# Substitutions in a nanobody against an XRE-family helix-turn-helix domain

The nanobody (VHH) covered a surface of helices and connecting loops on the XRE-family helix-turn-helix domain of a DNA-binding transcriptional regulator from Acidaminococcaceae. This surface included a nonpolar patch, a pair of glutamates and a stretch bearing a serine and a tyrosine.

Target sequence: MSETKSFQEKCRRLGAKIKYYRTIGGMNQTVLANKLGISYQYLSRIECGKQSPSFPLLVALAEELHVDMAELVSERDSRRF

Starting nanobody: QVQLQESGGGLVQAGGSLRLSCAASRSLRGNALMNWYRQPPGMQRELVATITGGDRTYYADSVKGRFTISRDRARNTVYLQMNSLKPEDTGVYYCNAIEIDEESGAFYYYWGQGTQVTVSS

Co-folded model of the target and the binder:
């Protein structure tokens, strides 16, 4: 697997977890995007794995989603409870 | 392209307070994250506090309840109010800004030169 493909896969996994925890928490993209100070389109690209967040933005995401950072960056599935 | 200048560091006794300021040379984009990092002696730089473009604030566990980040958009300035200072808070404090070009997805990182904070027991 190339370095680029591994990075793309990590971005897709992270984005999927962000979307998962946002959705089960009942928060729409616009609300979360406003808290972060970004557009919903930019957040959507993050959730689709087409854009990686900066580290401080990832910290903000974890806090707003009420999820440990370790859970967001984990390679295991987000199935819980 | 953006210069960040920290001020307000110094020597203070444990239990004291300091207020750091970080002035930007121009207005930043509305999506900009403003951050404070610190580097303790002989250690790696660590994130201390973040304020998002939406004015949400986040803190490292080690400083929660003692430090407050805030911003004055009219003055292009971000502050770090540091209360109940401890010797372990000693280090060089750096201001950091991250602007996002949402069209391209590019990040633009700006760093200040740092200001020394020394907390004596």
């Amino acid at each position: 697997m190339s370095e680029t493909k591994s990075f793309q896969e990590k971005c897709r996994r992270l984005g999927a977890k962000i979307k998962y925890y946002r959705t089960i928490g009942g928060m729409n993209q616009t609300v979360l995007a406003n808290k972060l100070g970004i557009s919903y389109q930019y957040l959507s690209r993050i959730e689709c794995g087409k854009q990686s967040p900066s580290f401080p933005l990832l910290v903000a995401l974890a806090e707003e989603l009420h999820v440990d950072m370790a859970e967001l960056v984990s390679e295991r599935d987000s199935r819980r409870f | 392209q953006v210069q960040l200048q920290e001020s307000g560091g110094g020597l203070v006794q444990a239990g004291g307070s300091l207020r750091l300021s970080c002035a930007a040379s121009r207005s930043l984009r509305g999506n900009a994250l403003m951050n404070w990092y610190r580097q303790p002696p002989g250690m790696q730089r660590e994130l201390v506090a973040t304020i998002t473009g939406g004015d949400r604030t986040y803190y490292a566990d080690s400083v929660k309840g003692r430090f407050t980040i805030s911003r004055d958009r009219a003055r292009n300035t971000v502050y770090l109010q540091m209360n109940s200072l401890k010797p372990e808070d000693t280090g060089v404090y750096y201001c950091n800004a991250i602007e996002i070009d949402e069209e391209s997805g590019a990040f633009y990182y700006y760093w200040g030169q740092g200001t020394q904070v020394t907390v004596s027991s």

Initially, binder L33, N35 and I98 gathered around target P56, CDR2 reached target K35, L36 and E64, and CDR3 lay against target Y42 and the neighboring loops. Numbering is sequential along each chain and follows no antibody scheme. All structures and outcomes here reflect a prediction of the interface, not a laboratory measurement. Each variant was compared with the incumbent, the best design up to that point.

## 1. I100->L

I100->L in CDR3 was predicted to be very harmful. The isoleucine had rested against target Y42, whereas the leucine variant could not be placed reliably. The two side chains are equal in size, so the position of the branch probably mattered.

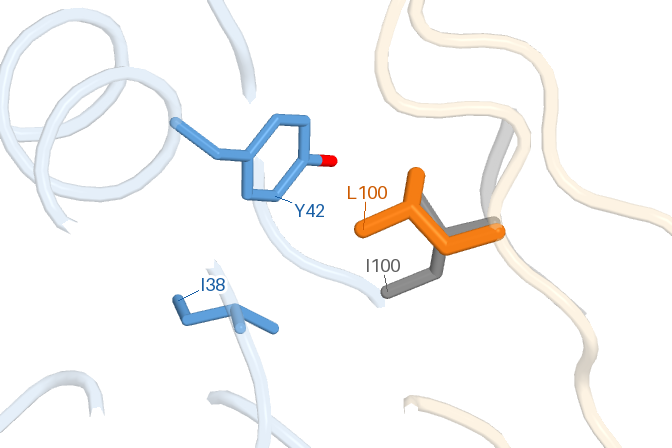
I100->L beside target I38 and Y42, with the old side chain gray, the new one orange and target residues blue. Only one of the repeated predictions is pictured each time, with dashes for its possible hydrogen bonds; the text follows the consensus of the predictions, so the two can differ.

## 2. E102->P

E102->P, also in CDR3, was expected to reduce affinity sharply. The glutamate had touched target I38 and Y42 and hydrogen-bonded to the side chain and backbone of S39, while its own backbone bonded to target R45. Proline lacks both a carboxylate and a backbone NH, which may explain why no dependable binding mode emerged.

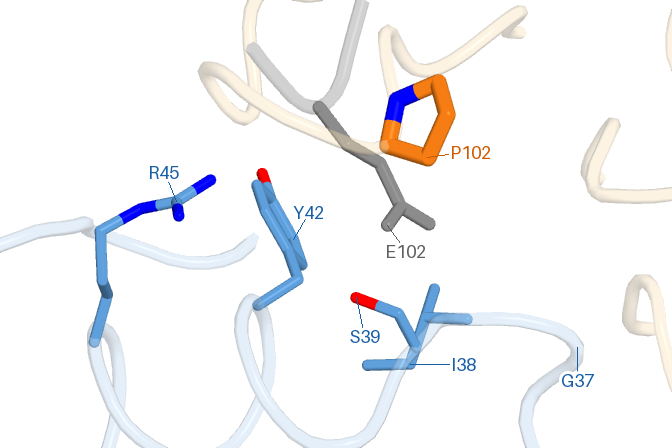
E102->P overlaid on the incumbent's pose, near target I38, S39, Y42 and R45.

## 3. E102->D

For E102->D, the prediction was a large loss of affinity. The contacts with target I38, S39, Y42 and R45 gave way to an uncertain placement. Aspartate keeps the charge but is one methylene shorter, suggesting that charge without reach was insufficient.

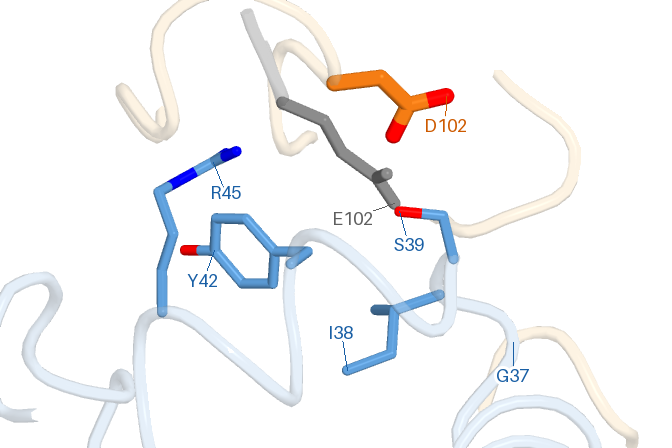
E102->D overlaid on the incumbent's pose, near target I38, S39, Y42 and R45.

## 4. N31->D/T52->A/G54->I

Together, N31->D in CDR1 and T52->A/G54->I in CDR2 were predicted to be strongly harmful. T52 had contacted target L36 and hydrogen-bonded to the K35 backbone, while N31 grazed target G37 and I38, and G54 skirted target N34 through G37. The variant had no reliable pose, and the effects of added charge, a lost hydroxyl and extra bulk could not be separated.

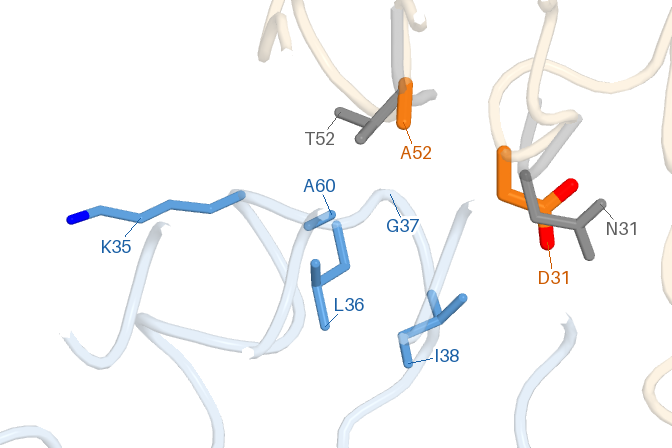
T52->A and N31->D superimposed on the incumbent's pose, with target K35, L36, G37 and I38.

## 5. Y58->K/E102->L/G105->N

Affinity was expected to fall steeply with Y58->K/E102->L/G105->N. In CDR2, Y58 had lain across target A60, E63 and E64, hydrogen-bonding to the last. In CDR3, E102 had bonded to target S39, and the G105 backbone to target Q51. No clear complex was predicted. Leucine cannot replace the glutamate's side-chain bonds, but any of the substitutions could have contributed.

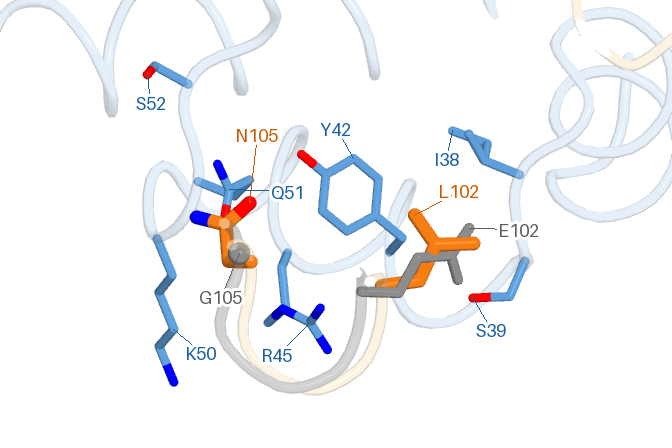
E102->L and G105->N superimposed on the incumbent's pose, with target S39, Y42, R45 and Q51.

## 6. T50->V

T50->V in CDR2 was predicted to be very helpful, and the variant became the incumbent. Threonine had only brushed target P56, whereas valine packed against it. Exchanging a hydroxyl for a methyl keeps the branched shape and probably gave the proline ring a more fully nonpolar surrounding.

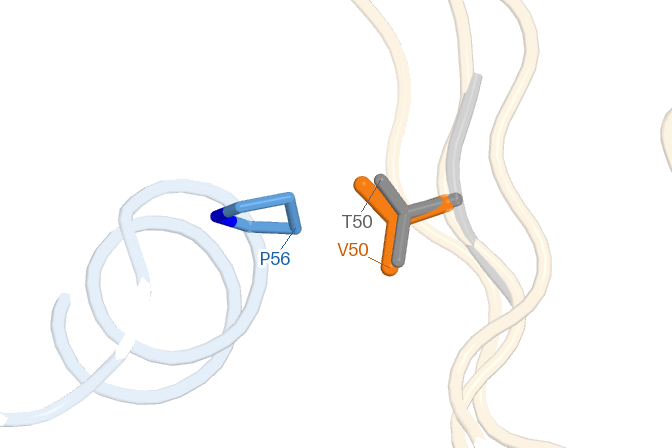
T50->V beside target P56.

## 7. T52->V/R56->Y/E102->I

Added to the V50 design, T52->V/R56->Y/E102->I was expected to reduce affinity greatly. It removed the side chains behind three polar links: T52 to the target K35 backbone, R56 in CDR2 to target E64, and E102 to target S39. The resulting pose was uncertain, and no single substitution could be blamed.

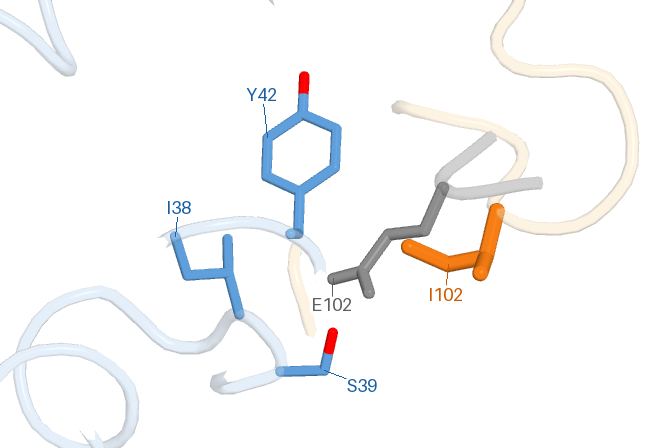
E102->I laid onto the incumbent's pose, near target I38, S39 and Y42.

## 8. G30->Y

In CDR1, G30->Y was predicted to be harmful. Glycine had made marginal contact with target G37, and tyrosine found no consistent partner. So small a change in contacts did not explain the decline.

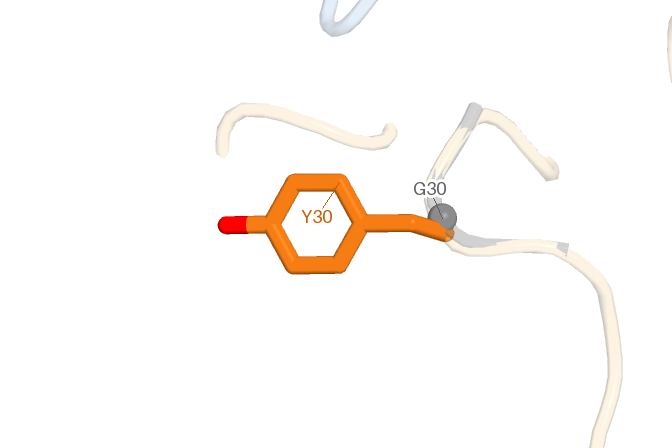
G30->Y, with no target residue near enough to be drawn.

## 9. Y58->F

Y58->F was expected to reduce affinity. The CDR2 ring still lay on target A60, E63 and E64, but its hydrogen bond to E64 disappeared. A new contact between binder I98 and target S54 did not compensate, suggesting that the tyrosine hydroxyl contributed in its own right.

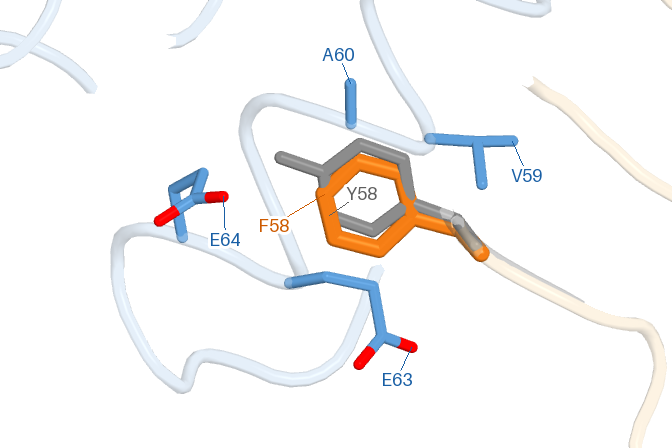
Y58->F against target V59, A60, E63 and E64.

## 10. N31->Q

Lengthening a CDR1 amide through N31->Q was predicted to be very harmful. Asparagine had scarcely reached target G37 and I38, while glutamine settled against G37. The contacts left the large penalty unexplained, although they showed that closer contact need not improve a design.

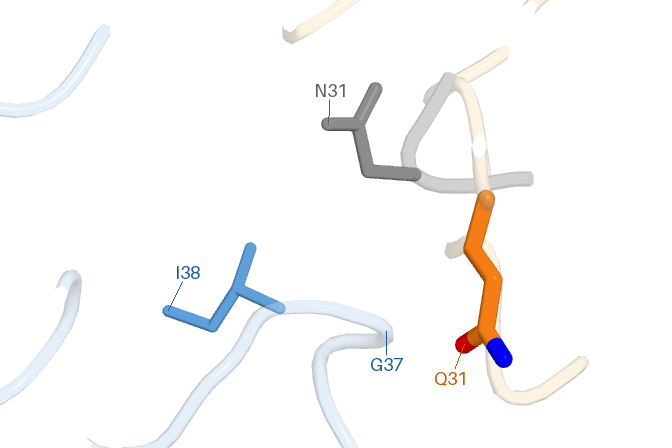
N31->Q beside target G37 and I38.

## 11. I100->V

Reduced affinity was expected from I100->V. Like isoleucine, valine contacted target Y42, and the complex kept a defined pose that the leucine variant had lacked. Branching at the beta carbon may have preserved the CDR3 arrangement, with isoleucine's extra carbon fitting the ring better.

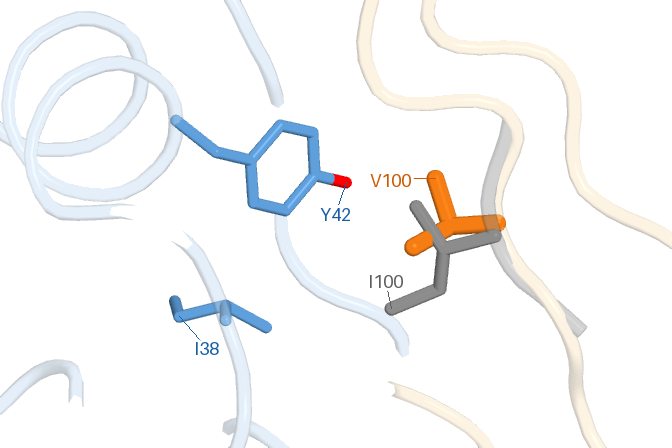
I100->V beside target I38 and Y42.

## 12. G30->K/T52->V/Y109->H

G30->K/T52->V/Y109->H, one substitution in each CDR, was predicted to be helpful, and all three were carried forward with V50. V52 stayed against target L36 but lacked threonine's hydrogen bond to the K35 backbone. G30 and Y109 had lightly touched target G37 and S54, respectively, and neither replacement made lasting contact.

A nonpolar match between valine and leucine is a plausible cause, but no variant isolated it. The result also suggested that V52 alone had not caused the decline in variant 7.

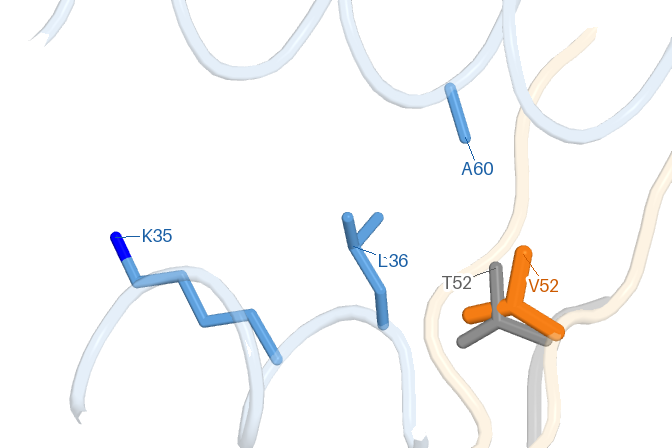
T52->V among target K35, L36 and A60.

## 13. R56->Y

On its own, R56->Y was expected to reduce affinity severely. The CDR2 arginine had lain against target K35 and E64 and formed a salt bridge with E64; with tyrosine, the binder had no trustworthy placement. The bridge and the long, flexible chain apparently outweighed any repulsion from the nearby lysine.

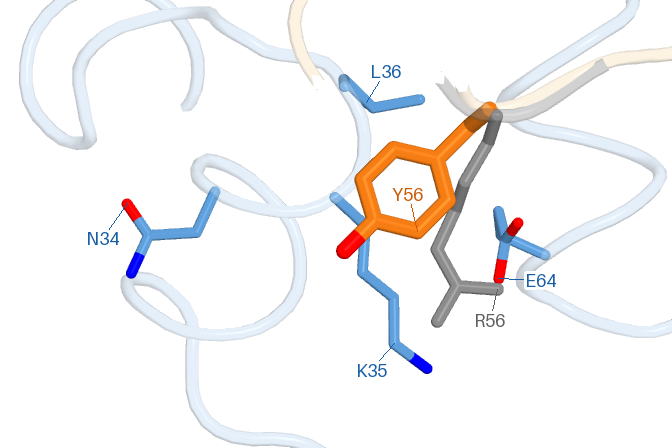
R56->Y overlaid on the incumbent's pose, with target N34, K35, L36 and E64.

## 14. G54->D

G54->D in CDR2 was predicted to be harmful. Glycine had skimmed target N34 through G37, and aspartate made firmer contact with N34. However, the backbone hydrogen bond between binder G53 and target L36 was lost, as was the salt bridge from R56 to target E64. The added bulk or charge may have displaced these neighbors.

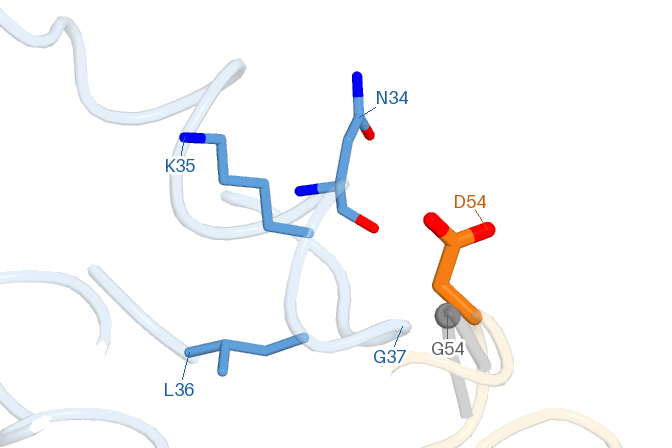
G54->D beside target N34, K35, L36 and G37.

## 15. G53->T/I98->R/I100->Y

A large drop in affinity was predicted for G53->T in CDR2 combined with I98->R/I100->Y in CDR3. G53 had bonded to the target L36 backbone, I98 had touched target P56, and I100 had met target Y42. The variant's position was unresolved. A stiffer loop, charge at the nonpolar patch or crowding near Y42 could each have been responsible.

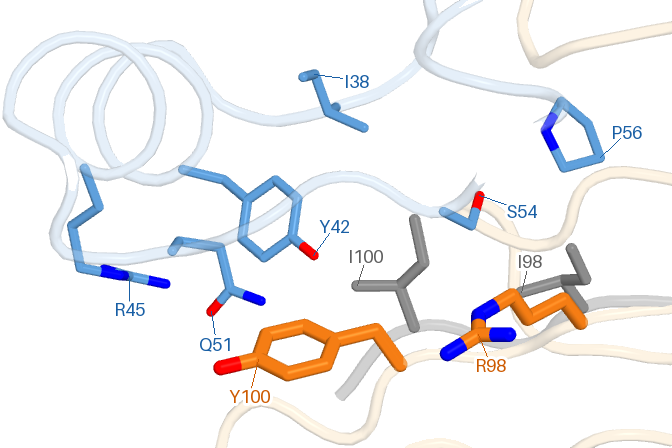
I98->R and I100->Y laid onto the incumbent's pose, with target Y42, R45, S54 and P56.

## 16. F107->E

F107->E in CDR3 was expected to enhance affinity and was retained. Phenylalanine had rested on target P53 and S54, whereas glutamate hydrogen-bonded to target Y42. A carboxylate is a good acceptor for a tyrosine hydroxyl, and this bond may have been worth more than the lost ring contacts.

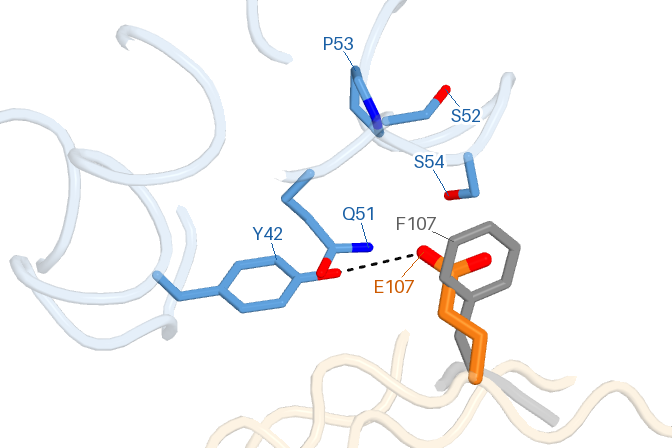
F107->E with target Y42, Q51, S52, P53 and S54.

## The final design and what the target favors

The best design carried G30->K/T50->V/T52->V/F107->E/Y109->H. It was predicted to be far better than the starting nanobody, and its interface was modelled with confidence.

Final nanobody: QVQLQESGGGLVQAGGSLRLSCAASRSLRKNALMNWYRQPPGMQRELVAVIVGGDRTYYADSVKGRFTISRDRARNTVYLQMNSLKPEDTGVYYCNAIEIDEESGAEYHYWGQGTQVTVSS

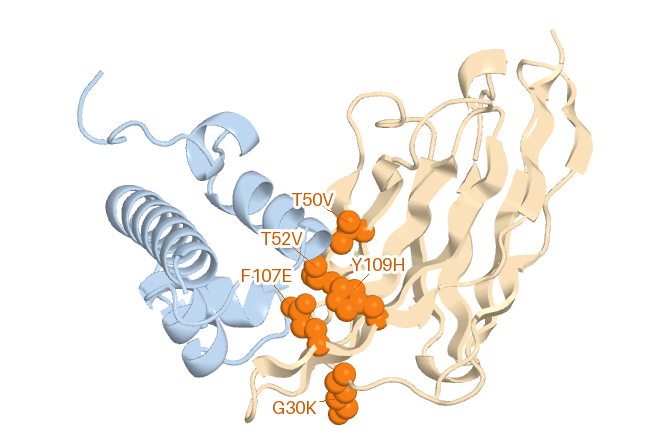
The whole final complex, with the target pale blue, the binder pale orange and side chains that differ from the start as orange spheres.

The predictions favored a largely nonpolar surface around target P56, supplied by binder L33, L47, V50 and I98 alongside N35. Valine at position 50 gave the clearest gain from a single substitution. Around target S39 and Y42, they favored isoleucine at binder position 100 and glutamates at 102 and 107, combining close packing with hydrogen bonds.

The target's acidic pair was best served by positive charges and a hydrogen-bond donor: binder R56 and the Y58 hydroxyl engaged target E64, and framework K64 of the binder formed a salt bridge with target E63. Beside target L36, the preferred design had V52 and glycines at 53 and 54, although V52 was supported only together with K30 and H109.

The predictions argued against aspartate or proline at binder position 102, leucine or valine at 100, tyrosine at 56 and phenylalanine at 58. They also disfavored Y30, Q31 and D54 at the binder's edge, where these larger side chains made the design worse even when they gained a contact.